# Substitutions in a minibinder against CsgC

The target was the curli assembly protein CsgC from Pontibacter ummariensis.

Target sequence: MILSGQTSGVPLNAGLYEAHIKAELDGRTLRIKNVFENNSSKPVDFRYKFKLERTGKSGSAISSQSGTLRAAPGEEVNLSATRVSIHVGDTCTLVLHVYDGSTPIAHDTVTVPAN

Starting binder sequence: EEEEEEEEEEEIEEWLEGGPWIEVENLADSPTRVDVTIKGPDPMLVVIIVKTDDGKYERYYVKLDPDADSGGEVRVSIYLPPGSSVFVVFFPPQ

All structures and binding effects described here were predicted by computation, not measured in a laboratory.

## E25K and R33Y

Binder residues E25, in the first strand, and R33, in the second, formed backbone hydrogen bonds with target A81 and S66, respectively. All told, the E25K/R33Y variant was predicted to bind about as well as the starting design, which remained the baseline, the best design so far. Both pairings survived, probably because backbone bonding depends little on the side chain.

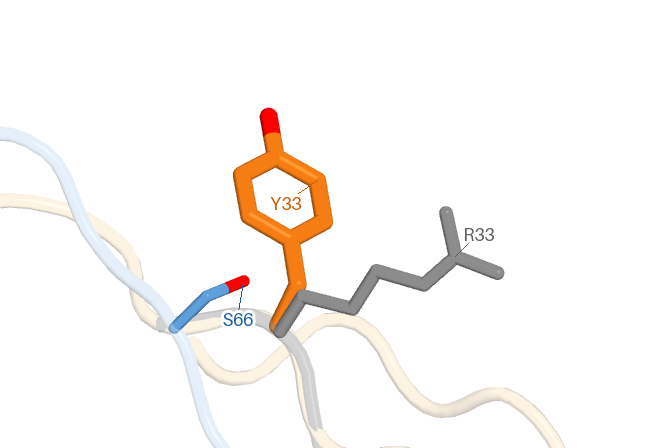
R33Y beside target S66, with the old side chain in gray, the new in orange and target residues in blue. The close-ups each come from a single predicted structure, whose polar contacts are dashed; the description keeps to bonds found in a majority of the models.

## S30D

Binder loop residue S30 hydrogen-bonded to the backbone of target T68. In the S30D variant, modelled binding was about as strong as in the baseline. Aspartate only grazed target T68 and L69, while binder A28 gained a backbone pairing with target L79, perhaps offsetting the lost bond.

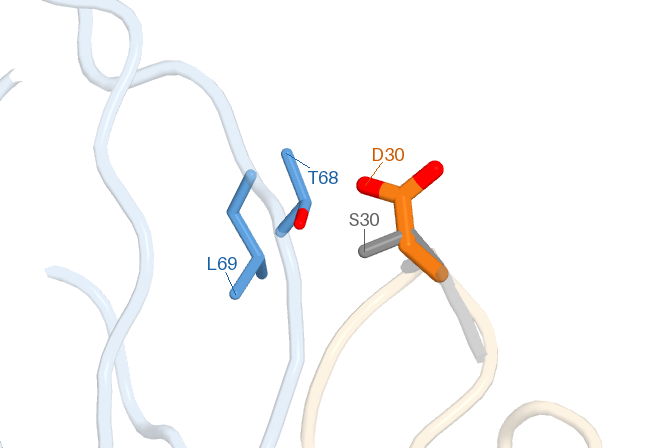
S30D beside target T68 and L69.

## T37L

In the binder's second strand, T37 paired with the backbone of target I62. As far as predicted binding went, T37L was neutral. Leucine kept the pairing and rested against I62, and binder A28 again paired with target L79. The added hydrophobic contact apparently contributed little.

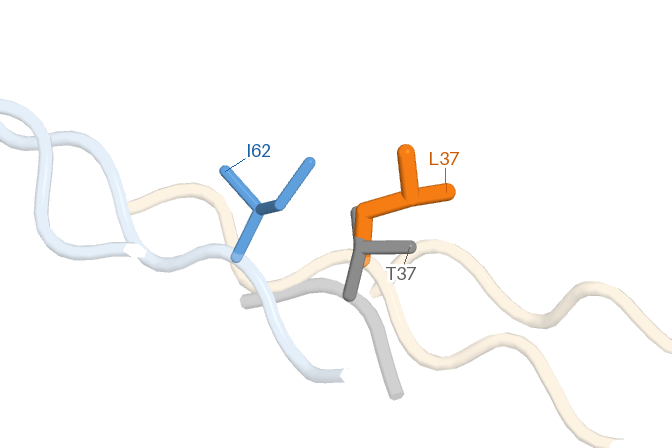
T37L beside target I62.

## E25R

Binder E25 held target A81 through its backbone. Where E25R was made, computed affinity was essentially preserved. Arginine paired in the same way, suggesting that the charge here mattered little.

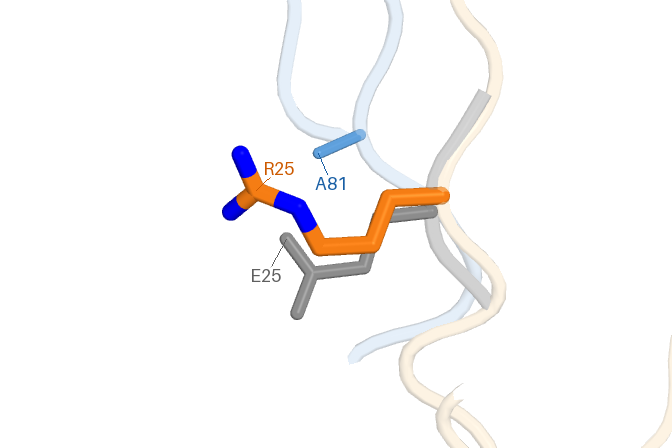
E25R beside target A81.

## E25D

E25D shortened the binder residue paired with target A81 while keeping its negative charge. The prediction: no appreciable change in binding. The backbone bond persisted, so length seemed as unimportant as charge. The starting design was still the baseline.

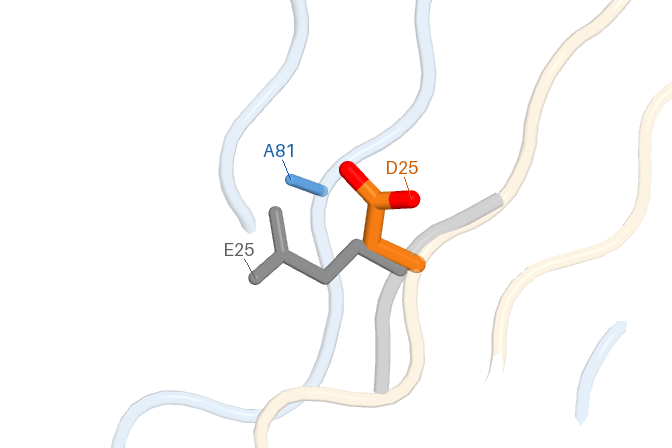
E25D beside target A81.

## L16R

L16, in the binder's first helix, made only glancing contact with target R83. The L16R variant showed improved predicted binding and became the baseline. Binder I22 gained contact with target T82, while binder E23 stopped lying against target R83 but kept its salt bridge to it. The new arginine sat near the like charge of R83, which would ordinarily repel it, so the contacts did not readily explain the gain.

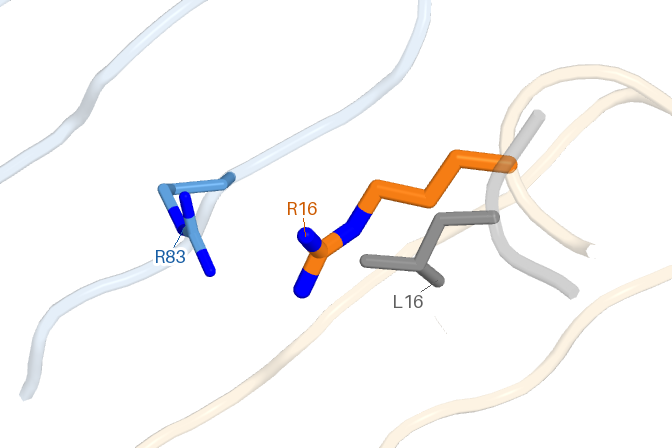
L16R beside target R83.

## E23A

E23, in the binder's first strand, made both a backbone pairing and a salt bridge with target R83. All told, the E23A variant was predicted to bind no differently from the baseline. Alanine kept only the pairing. The salt bridge seemed dispensable, as is common where water competes for charged groups.

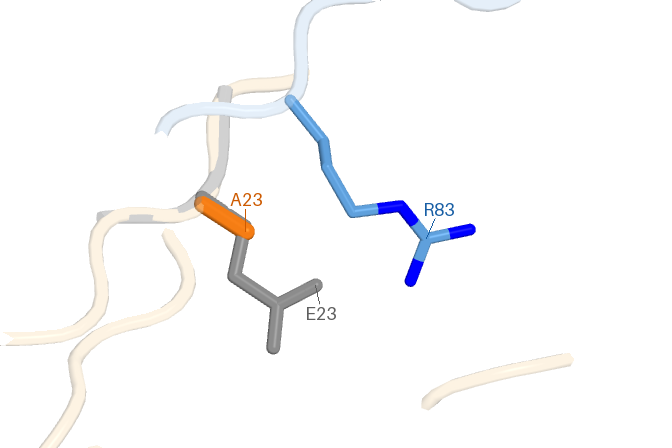
E23A beside target R83.

## D35Y

Binder D35, in the second strand, paired with the backbone of target S64. In the D35Y variant, computed binding roughly matched the baseline. The pairing remained, joined by a backbone hydrogen bond to target S63, but the aromatic ring appeared to find no useful partner.

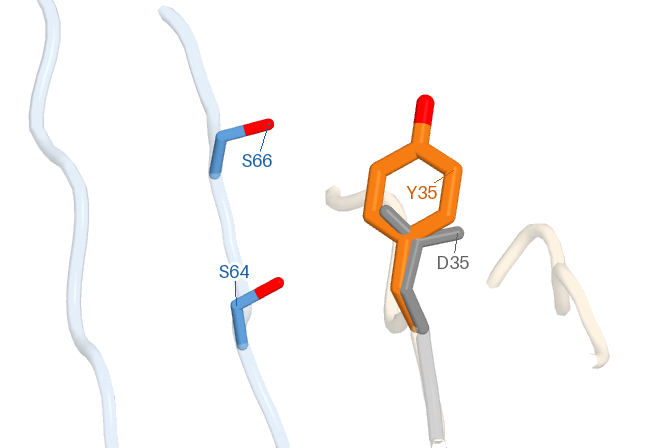
D35Y beside target S64 and S66.

## I22Q

Binder I22, in the first strand, lay against target T82 and V84. As far as modelled binding went, I22Q was neutral. Glutamine kept the V84 contact and hydrogen-bonded to target S63, but lost T82, while binder W21 lost contact with V84. The polar gain may have balanced the lost packing.

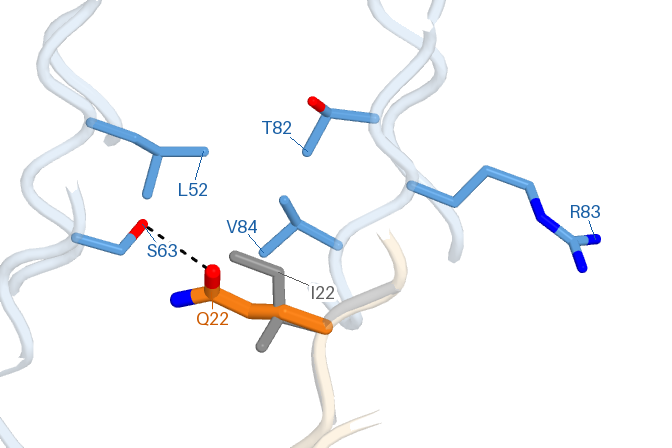
I22Q beside target L52, S63, T82, R83 and V84.

## E23L

E23L put a hydrophobic side chain in place of the binder glutamate bridging to target R83. Where this substitution was made, predicted affinity held steady. Leucine lay along R83 and kept the backbone pairing. As with alanine, that pairing seemed sufficient.

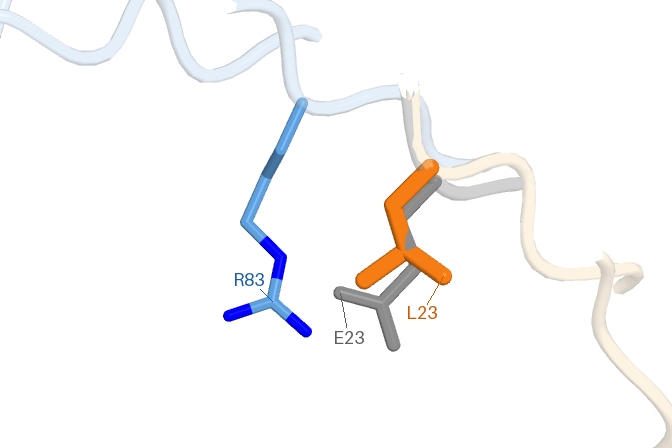
E23L beside target R83.

## T32S

Binder T32, in the second strand, hydrogen-bonded to target Y48. The prediction for T32S: little change in binding. Serine retained a hydroxyl group, yet lost the bond and merely brushed target Y48, S66 and G67, suggesting that this bond contributed little.

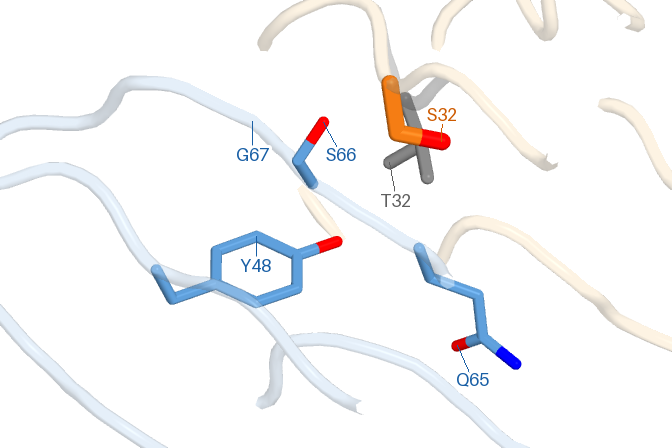
T32S beside target Y48, Q65, S66 and G67.

## I22L

I22L moved the branch point of the binder side chain touching target T82 and V84. The variant showed essentially unchanged predicted binding. Leucine kept V84 but lost T82, and binder W21 again lost V84. Since leucine lacked glutamine's compensating hydrogen bond, those lost contacts were probably minor in both variants. The baseline still carried only L16R.

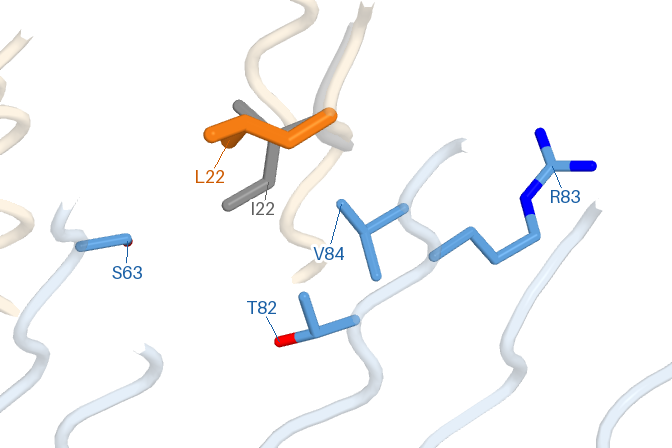
I22L beside target S63, T82, R83 and V84.

## W21F

W21, in the binder's first strand, lay against target T29, R83, V84 and S85, and its backbone hydrogen-bonded to S85. All told, the W21F variant was predicted to bind more strongly, and it became the baseline.

Phenylalanine kept the R83 and S85 interactions but gave up T29 and V84. Elsewhere, binder E17 gained a backbone hydrogen bond to target R28, and binder I38 and P41 met target A61 and S58, respectively. The smaller ring may have let the surrounding interface settle closer.

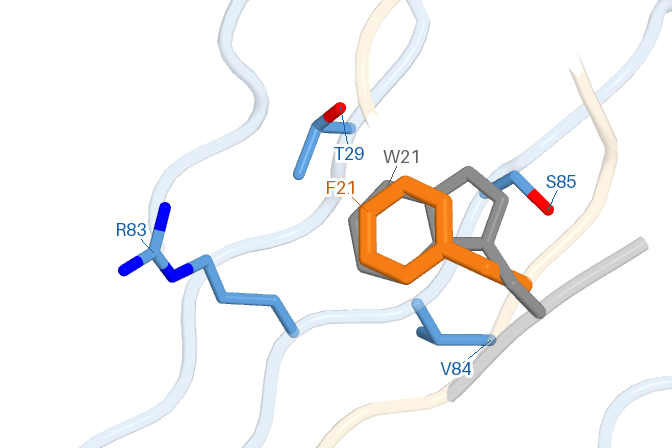
W21F beside target T29, R83, V84 and S85.

## V24P and V36I

Binder V24, in the first strand, rested against target Q65, while V36, in the second, scarcely reached target I62 and S63. In the V24P/V36I variant, modelled binding was about as strong as in the baseline, and neither substitution was kept.

Proline retained Q65 and isoleucine met S63. Binder E25 settled against target A81, and binder T32 exchanged its hydrogen bond for packing against target Y48 and S66. Binder D35 lost a backbone bond to target S63, and binder P41 left target S58. These gains and losses may have cancelled.

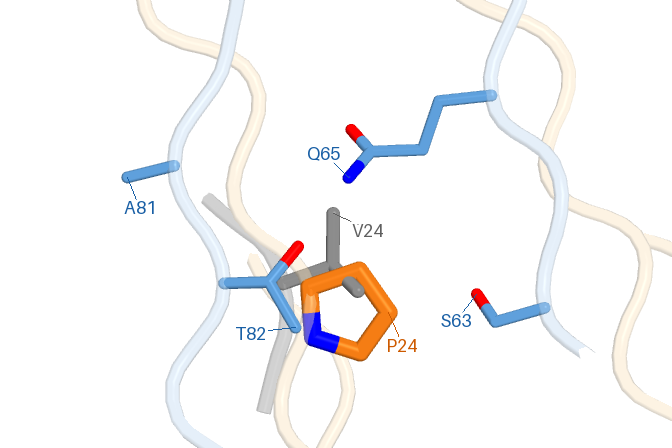
V24P beside target S63, Q65, A81 and T82.

## E25D and V34P

Binder E25 paired with target A81, and binder V34, in the second strand, lay against target Q65. As far as predicted binding went, E25D with V34P was strongly detrimental, and the baseline was retained.

Aspartate kept its pairing, but proline hardly touched target S64 and Q65. Binder I22, I38 and P41 lost their respective contacts with target T82, A61 and S58. Because E25D alone had been neutral on an earlier baseline, V34P was the likelier cause, although it was never tested alone. Proline lacks an amide hydrogen and restricts the backbone, so it may have distorted this strand.

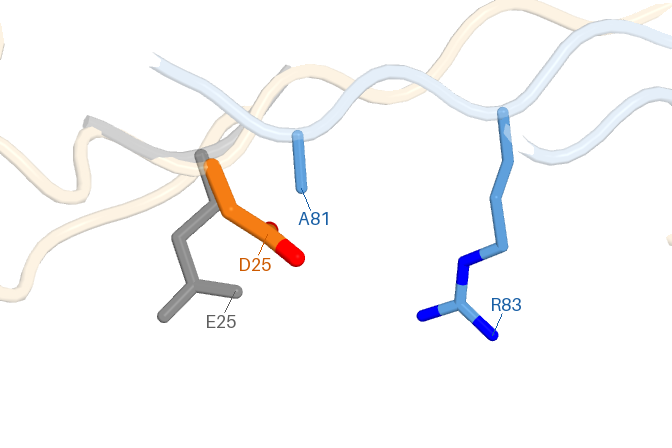
E25D beside target A81 and R83.

## P20D and V47I

Binder P20, in the loop before the first strand, only skimmed target R54, S85 and H87. Binder V47, in the third strand, had no consistent target contact. Where P20D and V47I were made together, computed affinity climbed, and the variant became the baseline.

Aspartate formed a salt bridge with R54, hydrogen-bonded to S85 and H87, and nestled against H87, while isoleucine still had no lasting target contact. A carboxylate suited this basic, polar patch and plausibly explained the gain, but neither substitution was isolated.

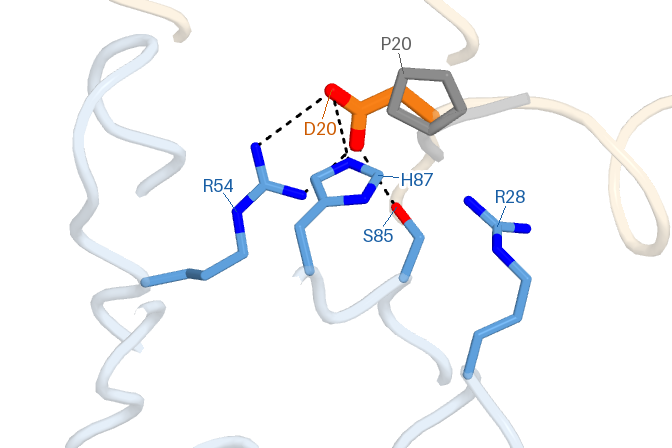
P20D beside target R28, R54, S85 and H87.

## The final design and what the target favored

The best design carried L16R, P20D, W21F and V47I. It was predicted to bind far better than the starting design, with a confidently modelled interface.

Final binder sequence: EEEEEEEEEEEIEEWREGGDFIEVENLADSPTRVDVTIKGPDPMLVIIIVKTDDGKYERYYVKLDPDADSGGEVRVSIYLPPGSSVFVVFFPPQ

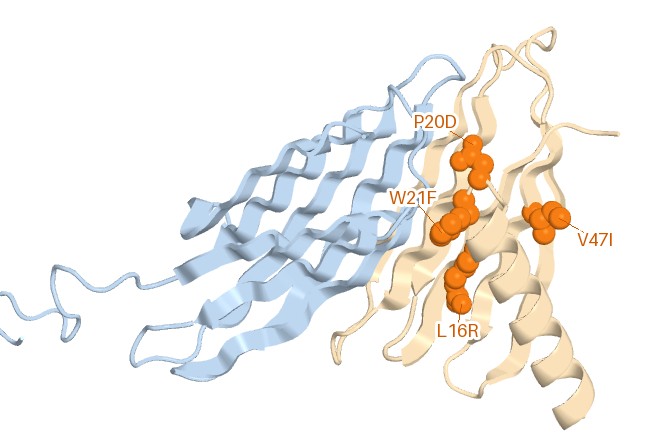
The final complex, with the target in pale blue, the binder in pale orange and side chains differing from the start as orange spheres.

The predictions favored a binder that paired its backbone with two exposed target strand edges. Binder positions 21, 23, 25, 27 and 28 followed target S85 to L79, while 33, 35, 37 and 39 followed target S66 to S60. Side chains at 23, 25, 33, 35 and 37 could vary, and added bulk there brought no clear benefit.

Binder L27, which lay against target K33, N78, S80 and A81, was never varied. Position 22 accepted isoleucine, leucine or glutamine against target V84, and the hydrogen bonds from binder S30 and T32 each appeared expendable.

The useful side-chain choices clustered around the start of the binder's first strand. The predictions favored phenylalanine over tryptophan at 21, arginine over leucine at 16 for unclear reasons, and aspartate at 20 facing target R54, S85 and H87, tested only alongside isoleucine at 47. The main thing to avoid appeared to be proline at 34, where valine supported a strand paired with the target, although proline at 24 was tolerated alongside V36I.